Q: The target is a bacterial phage tail assembly protein: MITEKGELVAGIEHEGKVHRAFTIRPQTVGDSVEVMEGPHADRAKKNDSFFGVALLARQIVSIGDIPRELITPDLVMDLTEIDYRELEKAREALARRLMSFRDETETP

The starting design is a 91-residue minibinder: MKTKAEKRREYQRELKRLRVALHNLTDGNKEKEEEFLNEIVKNFPGEPGALRVIAFQAAQFKKRGASVELAKMAMKTLMKQLAGALRSEAQ

Backbone model:
């Protein structure tokens, strides 16, 4: 599974350290199912933008040394807009890479 | 490296595959199928890669038995990412 790396501009303070390095992966059908089966389902049903935020939170593999269980939709919602945009840019970079994938057996 | 003609030919191929995937996802509901298709084509004219990614996701949702409503939400989120990727390429 491909990933994209990047850095938050402001970063997140956790246990006295500011964490900025992140890794993100492509969304899966399972991510969508888990959002709609989880504690944020009602918000996600009512708000397409929140659904996207909840998916993003699941796509984040890591932010520095922050425990994965703390990377929640609310953590993503609390990011500065400039940091949120860094995550969006990385998600878009993954989408661009996926669009370039073709049947590997079809070469020029 | 792909030429304009090769990309156009690929677009038509992916468009056919996308329509099949949407037909299956909507269980043959022509109204929902056309609604999805028109929105996708409007946003990704001449973009076979985008069509392929969306068709693959639609097929995965059908395979997993997900509701059409969940699939619609997920595809809209994916389409925003794809659109953003294409805009970033123009920079």

How does it sit?

A: Mainly through helices 3 and 4. Binder F61, L70, M73 and A74 cover a hydrophobic patch around target V29, M36 and F51, while binder V53, L82 and L86 gather around target M99. All structures and binding effects here are computed, not measured.

Q: With that as the template, what do the substitutions G49T, L78H, A85D and E89Y do?

A: They are expected to hurt badly, leaving no reliable pose. Binder A85 lies against target E92 and R96, where aspartate may be repelled by the glutamate, though any of the four could be responsible.

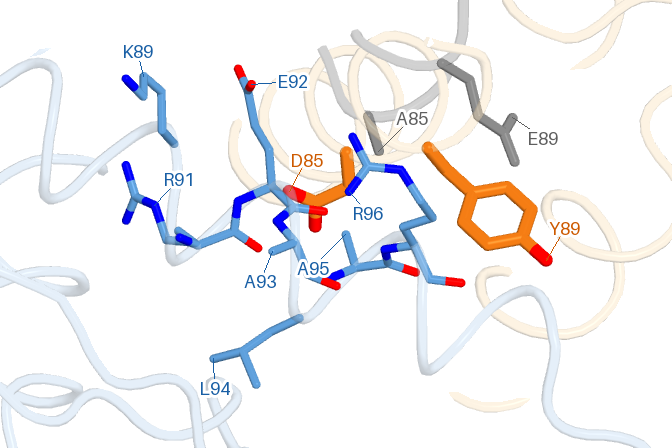
A85D and E89Y are laid onto the earlier pose near target E92 and R96, with old side chains gray, new ones orange and target residues blue. Only one of the repeated predictions is pictured each time, with dashes for its possible hydrogen bonds; the text goes by what most predictions agree on, which may be fewer bonds.

Q: What about M73L, A74W, L82Y and A85N?

A: These too are expected to hurt greatly, and the binder's placement becomes uncertain. Tryptophan may be too large for the space binder A74 occupies beside target F51.

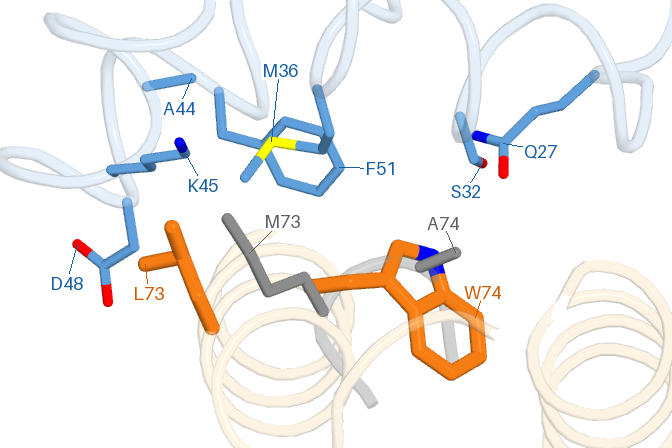
M73L and A74W appear with target M36, D48 and F51.

Q: And A50R, R52G, Q57L and L86P?

A: The prediction is that they hurt severely, with no dependable complex. Proline could disrupt helix 4 where binder L86 meets target M99, and glycine could loosen helix 3.

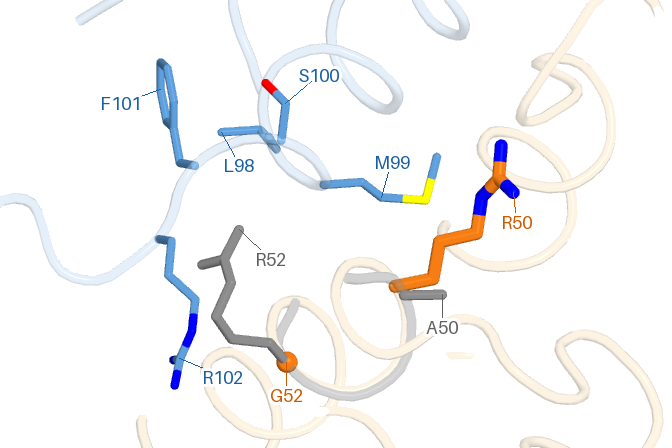
R52G and A50R are overlaid on the earlier pose beside target M99 and R102.

Q: How do M73R and L82E fare?

A: They are expected to hurt heavily, and no trustworthy pose emerges. Both put charges against hydrophobic side chains, target F51 and M99 respectively, where burial is probably costly.

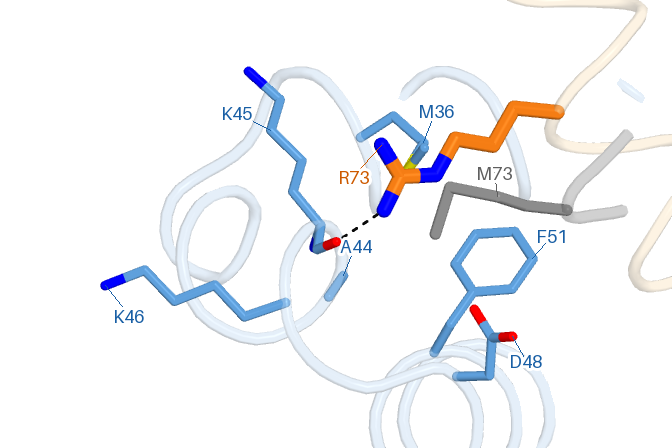
M73R is shown near target K45, D48 and F51.

Q: What happens with F61Y and A85H?

A: Again the pair is expected to hurt greatly, leaving the docking unresolved. Tyrosine adds a hydroxyl near target V29 and S32, and histidine may crowd target E92 and R96.

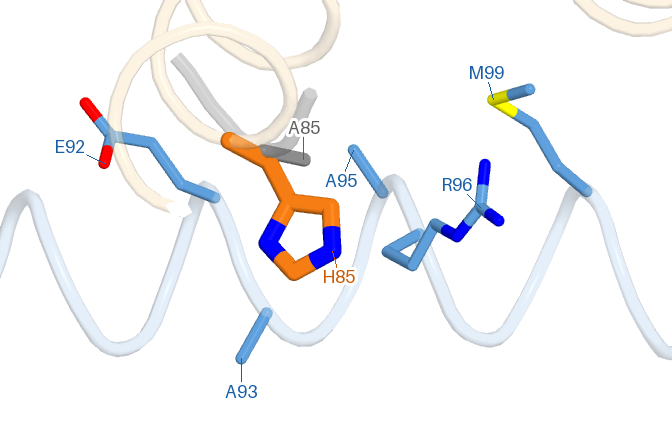
A85H is drawn beside target E92 and R96.

Q: And L70Q with L78M?

A: No real change is expected. Binder Q70 keeps target M36 but trades S32, V33 and F51 for a hydrogen bond to E37, while binder M78 rests more fully against target Q27. Gains and losses may cancel, and the template stays.

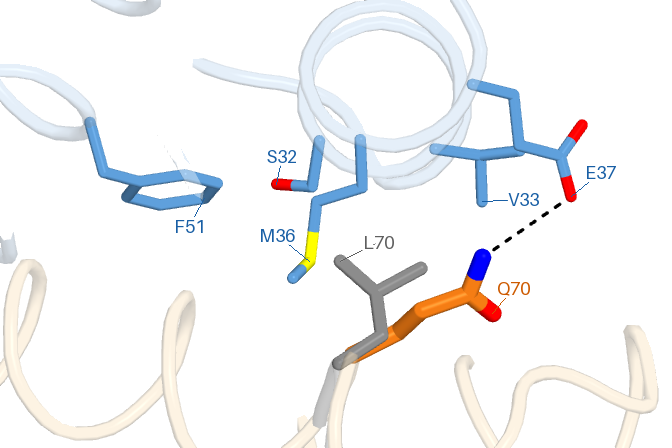
L70Q appears among target V33, M36, E37 and F51.

Q: What do E14Y and S88Q do?

A: They are expected to be neutral and are not kept. Binder position 14 has no steady contact, and 88 only grazes the target. A salt bridge appears between binder E89 and target R96, without evident benefit.

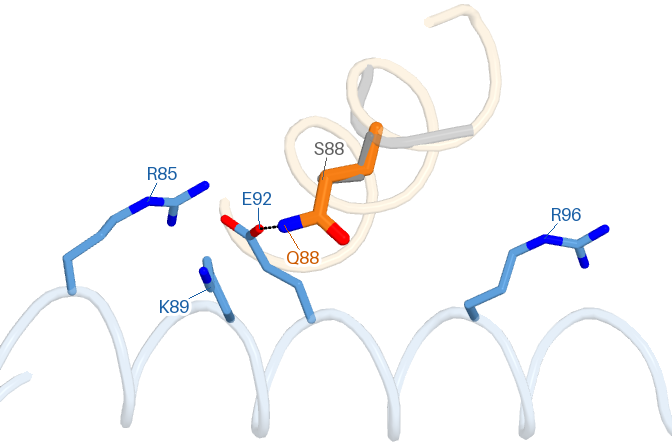
S88Q is shown near target R85, K89 and E92.

Q: How about T77N and L82M?

A: This pair is expected to help, and the variant becomes the template. Binder N77 keeps threonine's contact with target L55 and adds F51. Binder M82 gives up target A95 but retains M99, which its flexible chain may fit better. The salt bridge from binder E89 also forms. Neither substitution can be credited alone.

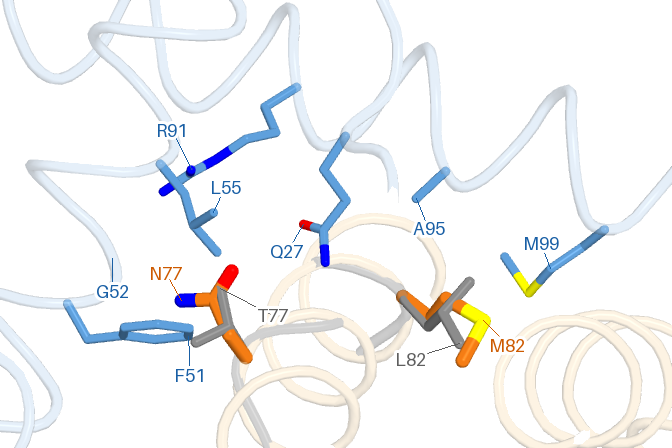
T77N and L82M appear with target F51, L55, A95 and M99.

Q: What follows from F56Q, Q57H, A59E and M75F?

A: Together they are expected to help, and all four enter the template. Binder position 57 goes from brushing target Q27 to resting against V29, perhaps because a ring covers valine well. The other three make no steady contact, so any effect is probably indirect. Binder Q60 also reaches target V29, and new hydrogen bonds join binder R52 to target L98's backbone and binder A74 to target Q27, through backbone.

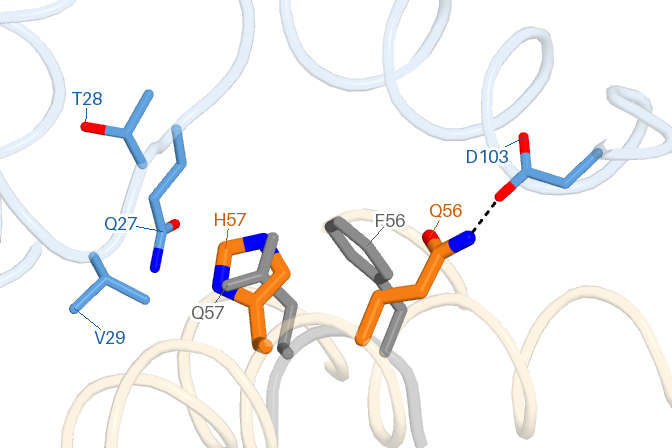
Q57H and F56Q are drawn with target Q27, T28 and V29.

Q: On that template, what about V53F and L70F?

A: They are expected to hurt sharply, with no credible pose. Binder V53 meets target L98 and M99, and binder L70 nestles among target S32, V33, M36 and F51. Rigid rings may overfill either site.

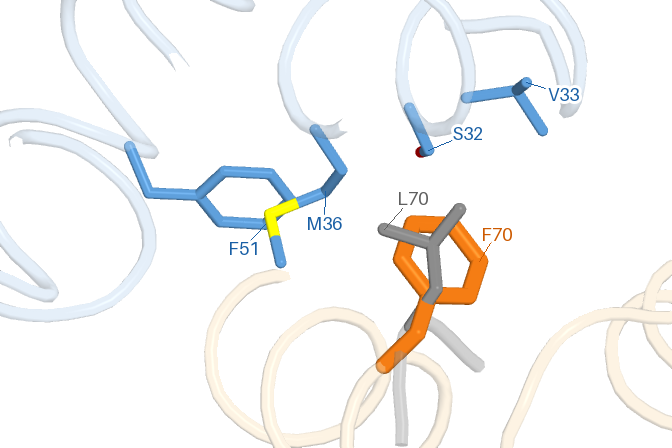
L70F is shown among target S32, V33, M36 and F51.

Q: And E10L, Q60N, F61L and L70R?

A: This set is expected to hurt considerably. Binder R70 forms a salt bridge with target E37 but abandons S32, V33 and F51. Binder L61 loses target S32, though it and N60 still touch target V29. Binder L10 cannot keep the salt bridge that E10 makes with target R102 in the template.

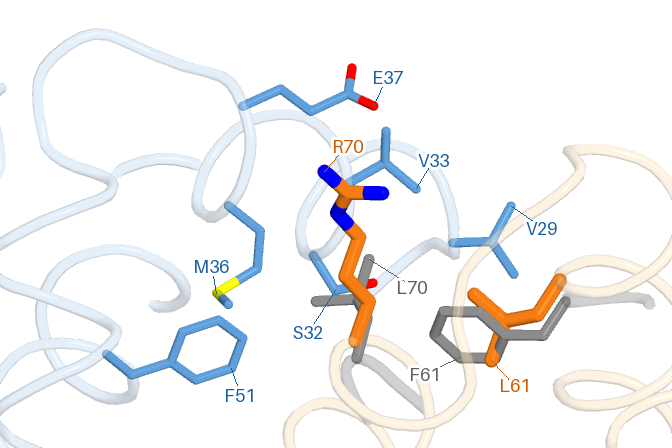
L70R and F61L appear with target V29, M36, E37 and F51.

Q: What do V53F, N77I, L86F and E89R give?

A: They are expected to hurt. Both phenylalanines keep their predecessors' partners, and binder I77 adds target G52. But binder R89 loses the salt bridge to target R96, presumably through repulsion, and binder H57, L70 and A74 lose contacts. The pose survives with V53F, making L70F the likelier problem earlier.

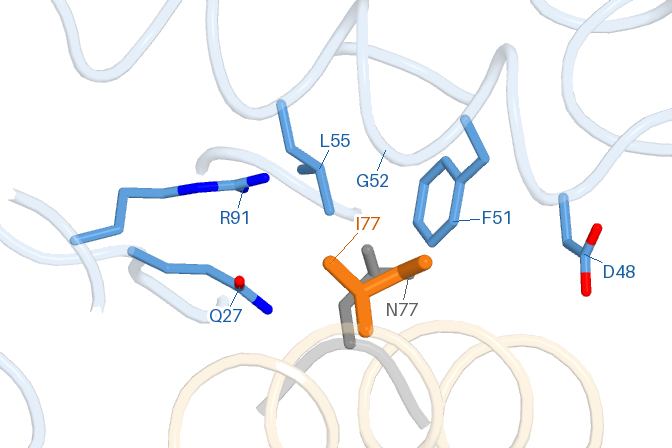
N77I is drawn beside target F51, G52 and L55.

Q: How do A50F and E89K fare?

A: They are expected to hurt a great deal. Binder F50 touches target M99 more fully than alanine does, but K89 replaces the salt bridge to target R96 with a like charge. Binder L70 also leaves target F51, and binder A74 loses its hydrogen bond, suggesting a shifted fit.

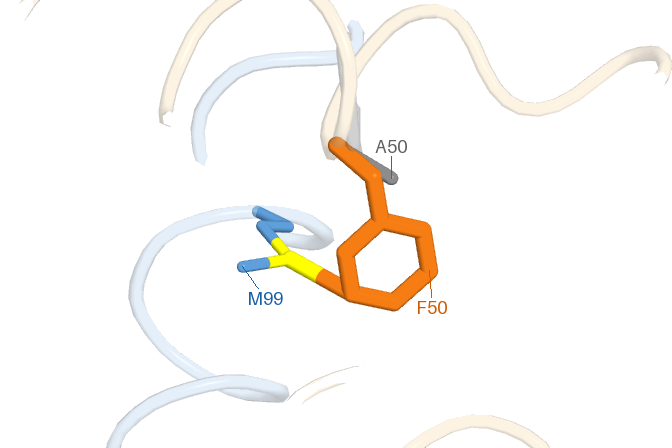
A50F is shown beside target M99.

Q: What about F36L and R64K?

A: Predicted binding is essentially unchanged, so the template stands. Binder position 36 has no steady contact, and K64 stays positive while leaning more on target V29 than arginine does.

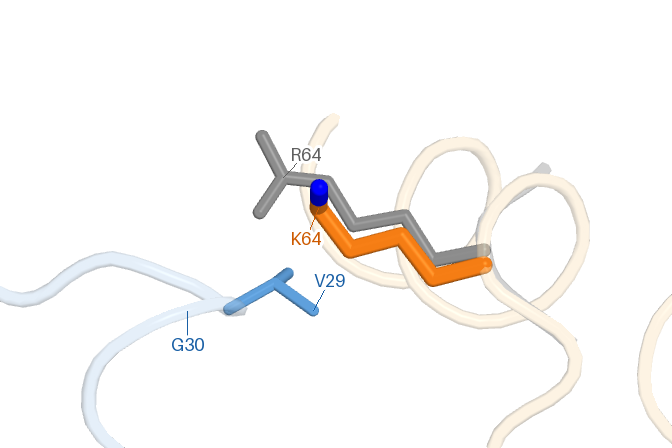
R64K appears with target V29 and G30.

Q: And V20A with D27G?

A: They are expected neither to help nor to hurt, and are left out. Neither binder position steadily touches the target, before or after.

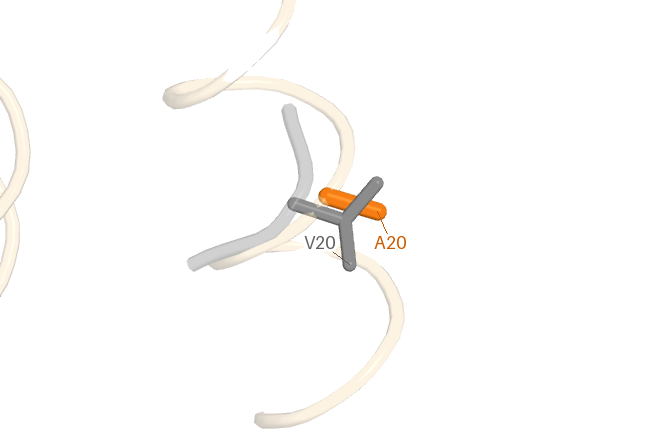
V20A is shown with no target residue close enough to draw.

Q: What happens with F61W and E89Y?

A: They are expected to hurt markedly. Binder W61 spreads from target V29 and S32 onto V33 and M36, apparently displacing binder L70, which loses target S32, V33 and F51. Binder Y89 touches target R96 but cannot form a salt bridge.

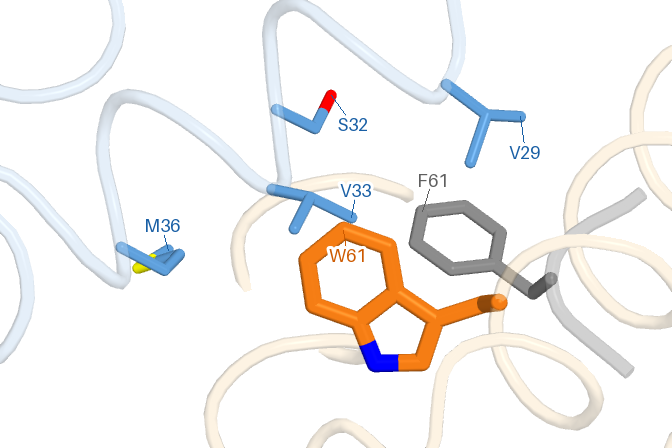
F61W is drawn against target V29, S32, V33 and M36.

Q: How about R13E and Q56N?

A: Little difference is expected, and neither is adopted. Binder position 13 loses only a glancing touch on target T105, and 56 still lacks steady contact. Binder R52's hydrogen bond to target L98 disappears without apparent cost.

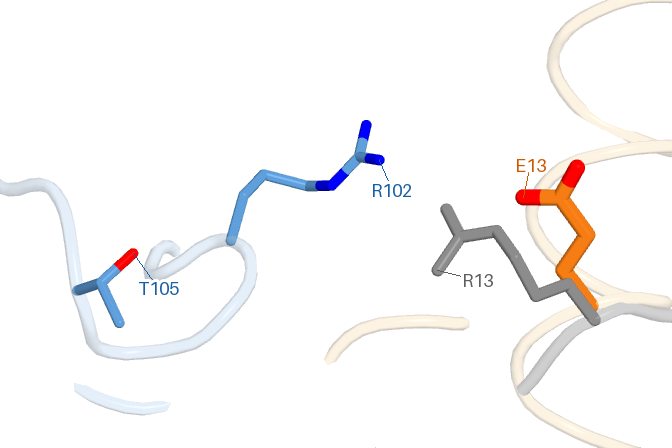
R13E appears near target R102 and T105.

Q: And E10Y with L78Y?

A: These are expected to hurt. Binder Y10 only skims target R102, losing the salt bridge. Binder Y78 still meets target Q27, but its bulk may explain why binder A74 loses its hydrogen bond there and binder N77 leaves target F51.

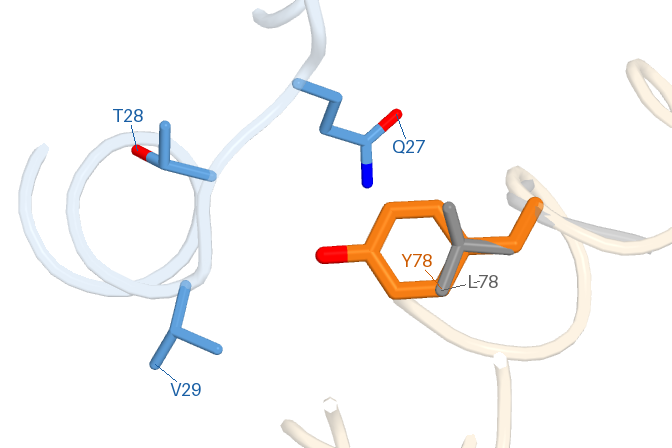
L78Y is shown beside target Q27, T28 and V29.

Q: What do G49N, Q56E, H57Q and G84A do?

A: The combination is expected to hurt. Binder N49 and A84 draw closer to target M99 and E92 respectively, and binder E56 grazes target R102. However, binder Q57 only brushes target V29, and binder A74 and L78 lose their hold on target Q27. That fits a useful role for histidine without isolating it.

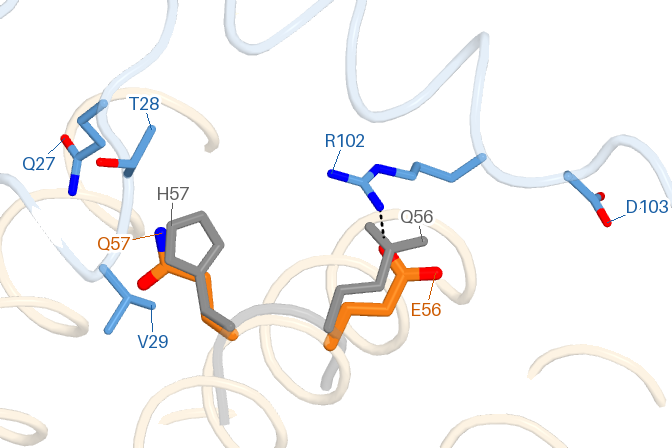
H57Q and Q56E appear with target Q27, V29 and R102.

Q: Which design comes out best?

A: The template carrying F56Q, Q57H, A59E, M75F, T77N and L82M, predicted to bind far better than the start, with a confidently modelled interface: MKTKAEKRREYQRELKRLRVALHNLTDGNKEKEEEFLNEIVKNFPGEPGALRVIAQHAEQFKKRGASVELAKMAFKNLMKQMAGALRSEAQ

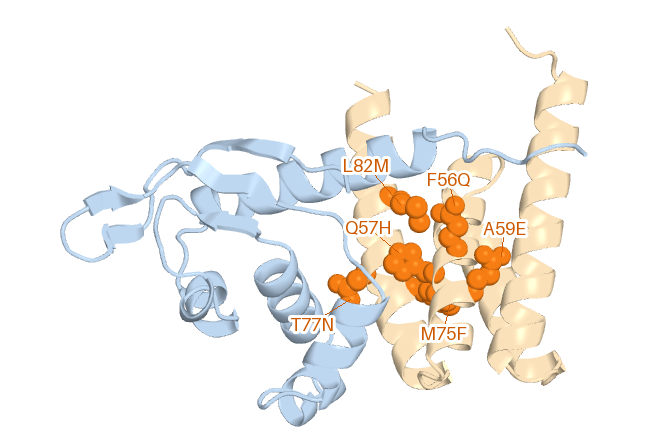
The final complex shows the target in pale blue, the binder in pale orange and the changed side chains as orange spheres.

Q: What does this target want from a binder?

A: The predictions favor closely fitted cover over two hydrophobic patches. Around target V29, M36, F51 and L55, that means binder H57, F61, L70, M73 and a compact, neutral N77. Around target L98 and M99, it means nonaromatic hydrophobic side chains at binder 53, 82 and 86, with small A85 alongside. Binder A74, L78 and Q81 hold target Q27.

At the edges they favor complementary charges: binder E10 with target R102, binder K76 with target D48, and binder E89 with target R96.

They disfavor charges in the hydrophobic patches, larger rings at binder 61, 70, 74 or 78, anything bigger at 85, and losing the glutamate at 10 or 89. These are inferences from grouped substitutions, but added contacts repeatedly fail to pay off when existing ones are lost.